User: What surface does this nanobody cover on its target, a putative MarR family transcriptional regulator from Eubacteriales?

Target: MNCTSGFKIALLIKEINSKINYKVTEELKNIGLTVPQITAIKFIAHRKKVTVSELSEEMSVTKATVSGILNRLENMNIIKRIRSNEDKRIVYIVFSDEGLSLAKDIKHIMNNCFENIFSNVSKEDLISIDNHLSSLLKVVEKHL

Starting nanobody: EVQLVESGGGLVQAGGSLRLSCVASGIILSSPLLAWYRQPPGNERDWVATIYKQIIIYADSVKGRFTVSRDNAKNTLYLQMNSLEPEDTATYYCWDRPNKIWGQGTLVTVSS

This is the structural model for those sequences.
Amino acid sequence: MNCTSGFKIALLIKEINSKINYKVTEELKNIGLTVPQITAIKFIAHRKKVTVSELSEEMSVTKATVSGILNRLENMNIIKRIRSNEDKRIVYIVFSDEGLSLAKDIKHIMNNCFENIFSNVSKEDLISIDNHLSSLLKVVEKHL
Amino acid sequence: EVQLVESGGGLVQAGGSLRLSCVASGIILSSPLLAWYRQPPGNERDWVATIYKQIIIYADSVKGRFTVSRDNAKNTLYLQMNSLEPEDTATYYCWDRPNKIWGQGTLVTVSS
């Protein structure tokens, strides 16, 4: 009864992702940020500055949805909008000073959450998991 | 040792106001992440507001009615509660997330 199929693998990936997202959401619920807001913070942190169009592309959502997320983050004083010095038609999204500090602390909280999840897993097993997941990613990418 | 002590609770009529205080000792003055919680009778603790330096995030249920402020000279975090409703009846706690320290709580009762 040792049947492993591509369908079983797909179901495992979905369930693992769902359980990890639940854990992350619980850790960040006490800060009062939603998953879309945290996702936007992550992309802004990675790029240093972005436009609404770039965020819409990165997050795979409409510009209207991104604008709503950004309005809430701006009202919380996490981000601000600045105009490009070179082209005043371009508006960039950047962190406020305190927003950047919060983003770094959120990254720390998330990293600690993941390390805790895997705390009982040996380094050898972590390396094996990483290798197999990386291989699985390449298999999936080949069919996209 | 880091300690949090809440005060300012009491009985108030609906529509009234109260100002809660949370006095901190030790490293809490520099703590980047403080919060207010409340525990209604017989229920779990509910998040009320998060304070990260000058960034303040409120739960939807209290937005516009509650205001957080800080007085660093007195080592005190405040919760100004306006337009109180019976549903706001709870024991209110402050919490220091980095050190995972709760205060002992202060009871707020809102009568109709």

Reply: It covers a mostly helical patch: target residues E27 to L33, M76 to I78, and a stretch from E98 onward. Nanobody numbering is sequential along the chain. All structures and binding outcomes here are computed predictions, not measurements.

User: The starting design is our reference. Its CDR2 residue I57 rests against target G32, L33 and M76. What does the substitution I57V do to the interaction?

Reply: It loosens the predicted interaction greatly, leaving no reliable binding pose. Valine is one carbon shorter and may not fill this nonpolar spot.

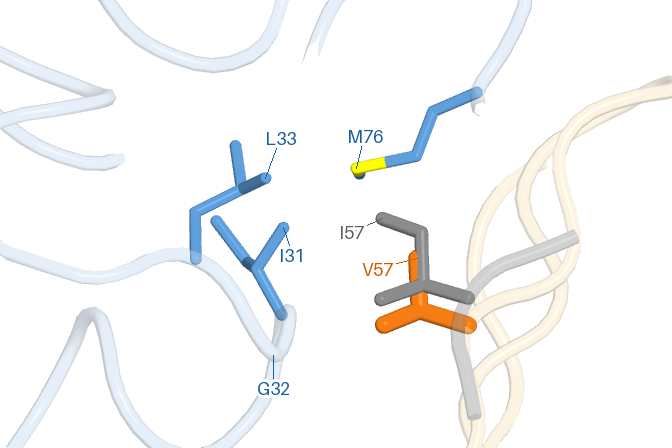
I57V near target G32, L33 and M76, with the old side chain gray, the new one orange and target residues blue. Dashes in these pictures mark polar contacts in a single prediction; the discussion ignores those that don't recur across predictions.

User: The binder's own L33, in CDR1, grazes target I31 and I109. True or false: L33R and the reference bind about equally.

Reply: False; predicted binding is far worse, with no dependable pose. A long, charged arginine probably suits those hydrophobic neighbors poorly.

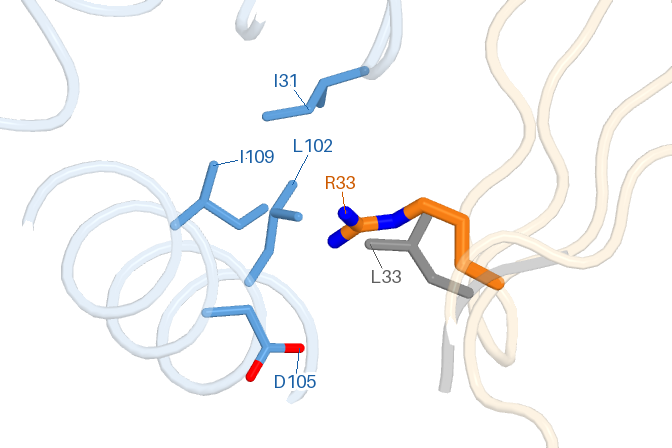
Binder L33R near target I31, L102, D105 and I109.

User: Y52 in CDR2 lies against target S101, L102 and D105, hydrogen-bonding to D105 and the backbone of the other two. Is Y52K bad news for binding?

Reply: No, the prediction is good news, and this candidate becomes the reference. Lysine still touches S101 and L102, hydrogen-bonds to S101 and forms a salt bridge with D105. That charge pairing likely helps.

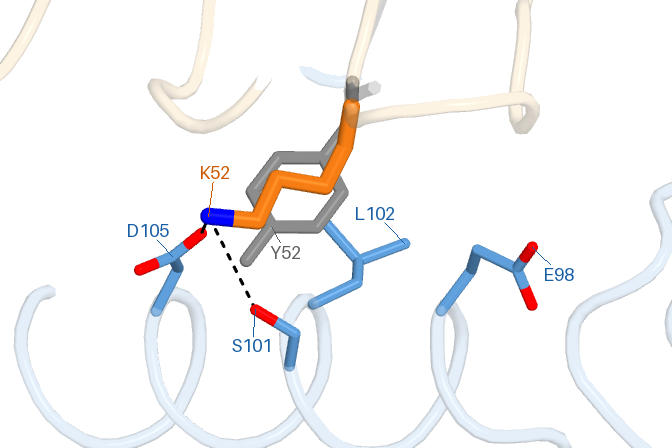
Y52K near target S101, L102 and D105.

User: T50 in CDR2 touches target I31 and hydrogen-bonds to the backbone of N30 and I31. Does T50N leave binding unchanged?

Reply: No, predicted binding falls sharply, and the pose becomes uncertain. Asparagine can hydrogen-bond too, but may miss the geometry of threonine's hydroxyl and methyl.

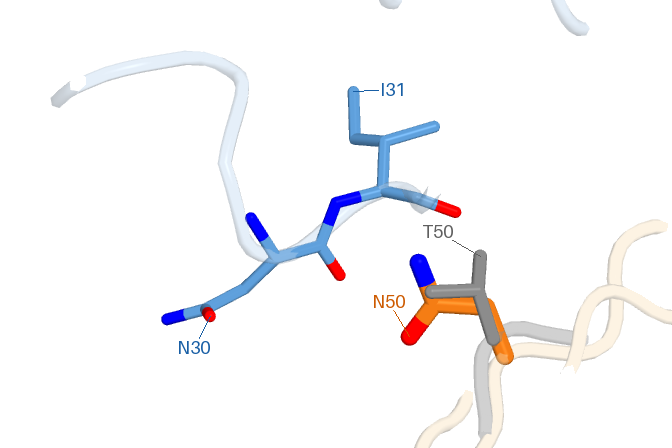
T50N overlaid on the reference pose, near target N30 and I31.

User: With K52 present, I57 contacts target G32 and L33. What does I57V do now?

Reply: Again it greatly loosens the modelled interaction, with no convincing pose. K52 apparently cannot compensate for the shorter side chain.

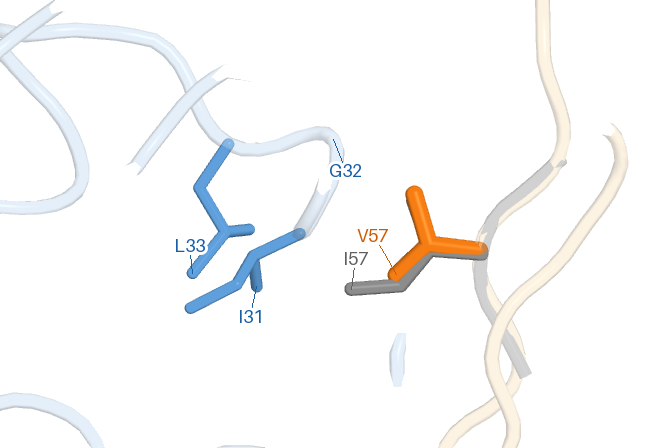
I57V overlaid on the reference pose, near target G32 and L33.

User: Binder L33 now leans on target D105. True or false: L33F binds about as well as the reference.

Reply: False; it is predicted to bind far worse and finds no trustworthy pose. Phenylalanine is hydrophobic too, so shape or bulk seems to matter.

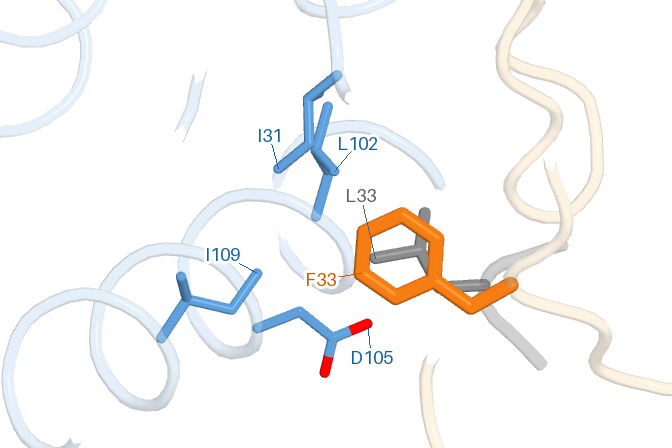
Binder L33F near target I31, L102, D105 and I109.

User: Q54 in CDR2 only brushes target N77 and E98. Is Q54M bad news?

Reply: Yes, predicted binding is much weaker, with no clear pose. Methionine may suit these polar neighbors badly, though such light contacts hardly explain so large a loss.

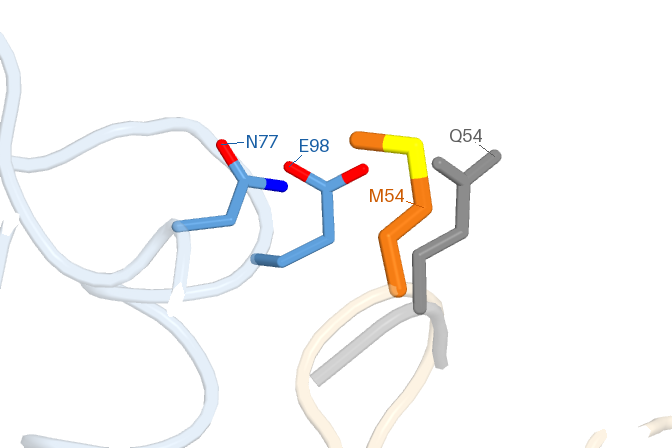
Q54M overlaid on the reference pose, near target N77 and E98.

User: I55 in CDR2 nestles against target N77, I78, E98 and L102. Does I55V leave binding unchanged?

Reply: No, computed binding drops steeply, without a credible pose. The missing carbon probably leaves a gap by I78 and L102.

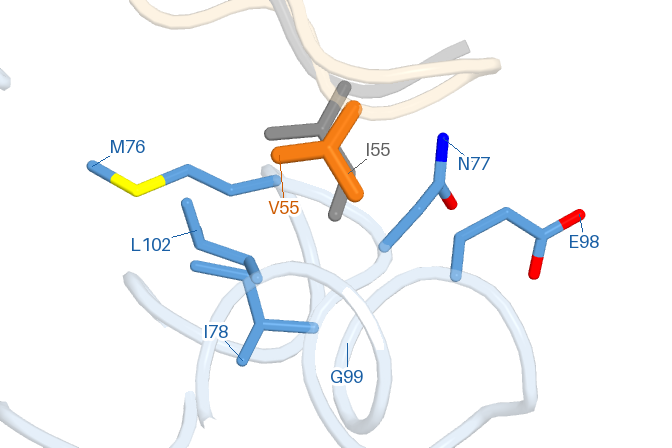
I55V near target N77, I78, E98 and L102.

User: Back to I57, against target G32 and L33. What does I57K do?

Reply: It loosens the predicted interaction severely, and no reliable pose emerges. Lysine has length, but likely brings an unpaired charge to a nonpolar contact.

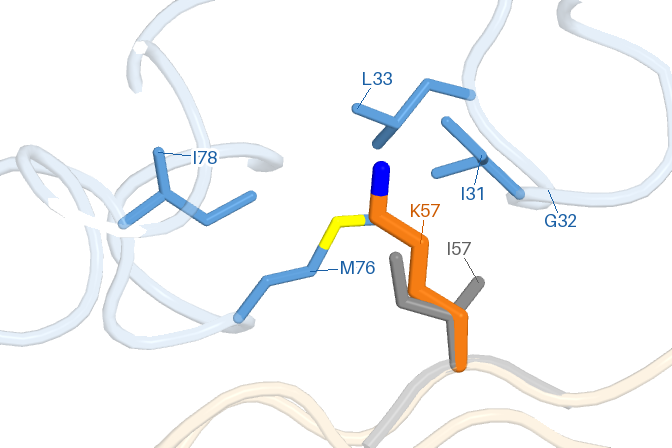
I57K overlaid on the reference pose, near target G32, L33 and M76.

User: K52 touches target L102, hydrogen-bonds to S101 and pairs with D105. True or false: K52P binds about as well as the reference.

Reply: False; modelled binding is far worse, and the pose is unresolved. Proline cannot form the salt bridge and may distort CDR2.

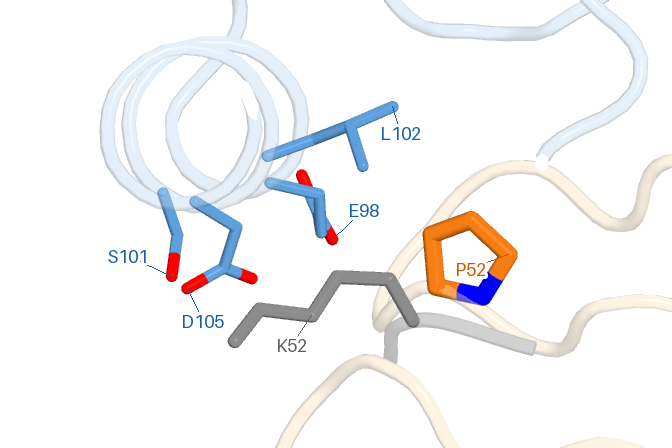
K52P overlaid on the reference pose, near target S101, L102 and D105.

User: Q54 still just skims target N77 and E98. Is Q54S bad news?

Reply: No, predicted binding improves, making Y52K+Q54S the reference. Serine hydrogen-bonds to E98 through both backbone and side chain. A short polar residue seems to fit where longer glutamine and methionine do not.

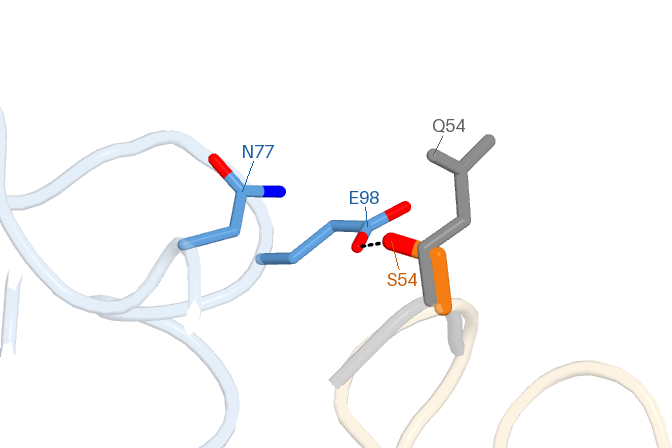
Q54S near target N77 and E98.

User: Binder L33 still rests on target D105. Does L33H leave binding unchanged?

Reply: No, expected binding falls a long way, with no dependable pose. After arginine and phenylalanine, this suggests a preference for leucine's compact, aliphatic shape.

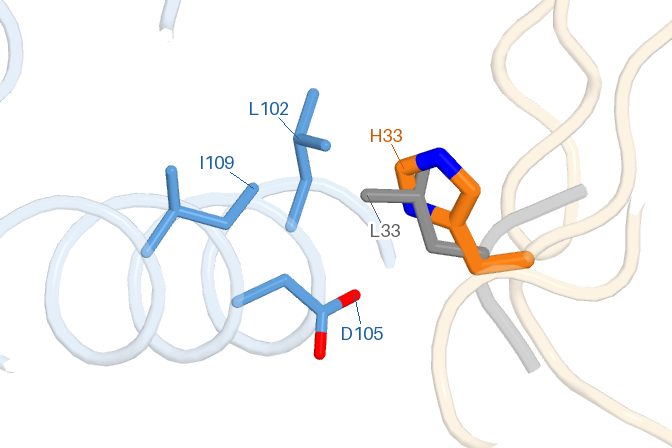
Binder L33H overlaid on the reference pose, near target L102, D105 and I109.

User: I57 remains against target G32 and L33. What does I57N do?

Reply: It greatly loosens the computed interaction, leaving the pose in doubt. Asparagine is polar and valine shorter, so this spot appears to need both isoleucine's reach and its hydrophobicity.

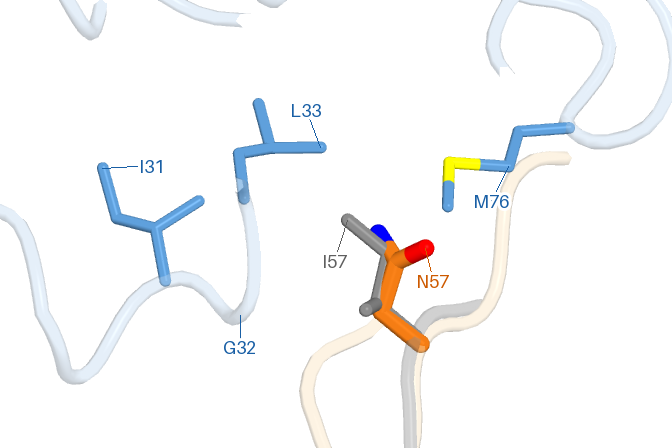
I57N overlaid on the reference pose, near target G32, L33 and M76.

User: R97 in CDR3 touches target I109 and hydrogen-bonds to the backbone of E27. True or false: R97A binds about as well as the reference.

Reply: False; it is predicted to bind better, so Y52K+Q54S+R97A becomes the reference. Alanine only grazes target I31 and I109, but binder L33 gains contacts with I31 and L102. Binder Y37 trades its earlier contacts with target N30 for a hydrogen bond to that residue's backbone, while binder W47 loses one. Removing arginine's bulk may let the surfaces settle together.

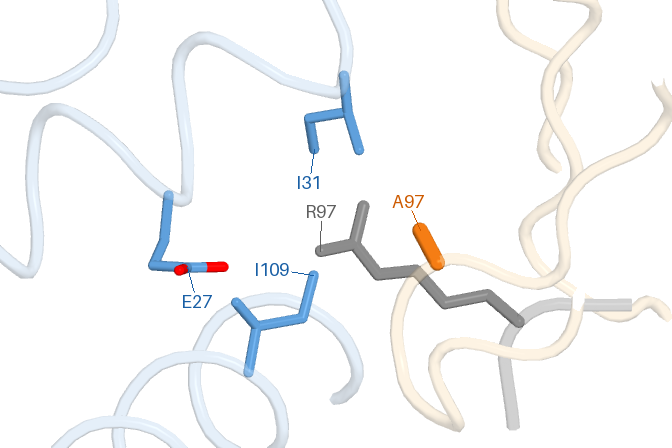
R97A near target E27, I31 and I109.

User: K52 keeps its contacts with target S101, L102 and D105. Is K52R bad news?

Reply: Yes, predicted binding is far worse, so the reference stays. Arginine keeps the salt bridge and packing but loses the S101 hydrogen bond. Binder P98 loses target D105, H108 and N112, binder P32 meets D105, and binder K63 nears the like-charged target R72. The bulkier head group may shift the whole nanobody.

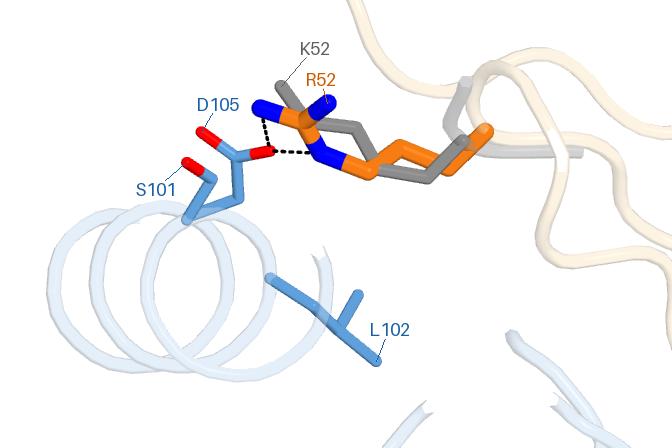
K52R near target S101, L102 and D105.

User: Which design is best overall?

Reply: Y52K+Q54S+R97A is predicted to bind far better than the start, with moderate confidence in its interface.

Final nanobody: EVQLVESGGGLVQAGGSLRLSCVASGIILSSPLLAWYRQPPGNERDWVATIKKSIIIYADSVKGRFTVSRDNAKNTLYLQMNSLEPEDTATYYCWDAPNKIWGQGTLVTVSS

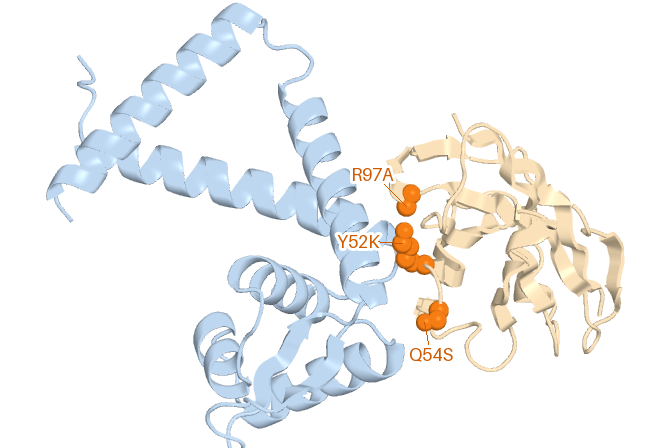
The final complex, with the target pale blue, the binder pale orange and changed side chains as orange spheres.

User: What does this target want from a binder?

Reply: The predictions favor an interface centered on CDR2: lysine at 52 for target S101 and D105, serine at 54 for N77 and E98, and threonine at 50 for the I31 backbone. They favor isoleucine at 55 against target I78 and L102, isoleucine at 57 against L33 and M76, leucine at 33 against I31 and L102, and small alanine at 97.

Binder Y37, W47 and W95 cover target N30 to G32, binder P98 lies along D105 to N112, and binder K100 pairs with E27, though no substitution tests these positions.

The predictions argue against shortening either isoleucine, polar or charged residues at 57, rings or arginine at 33, asparagine at 50, methionine at 54, and proline or arginine at 52. Even conservative swaps can be costly here, so shape appears to matter alongside charge and hydrophobicity.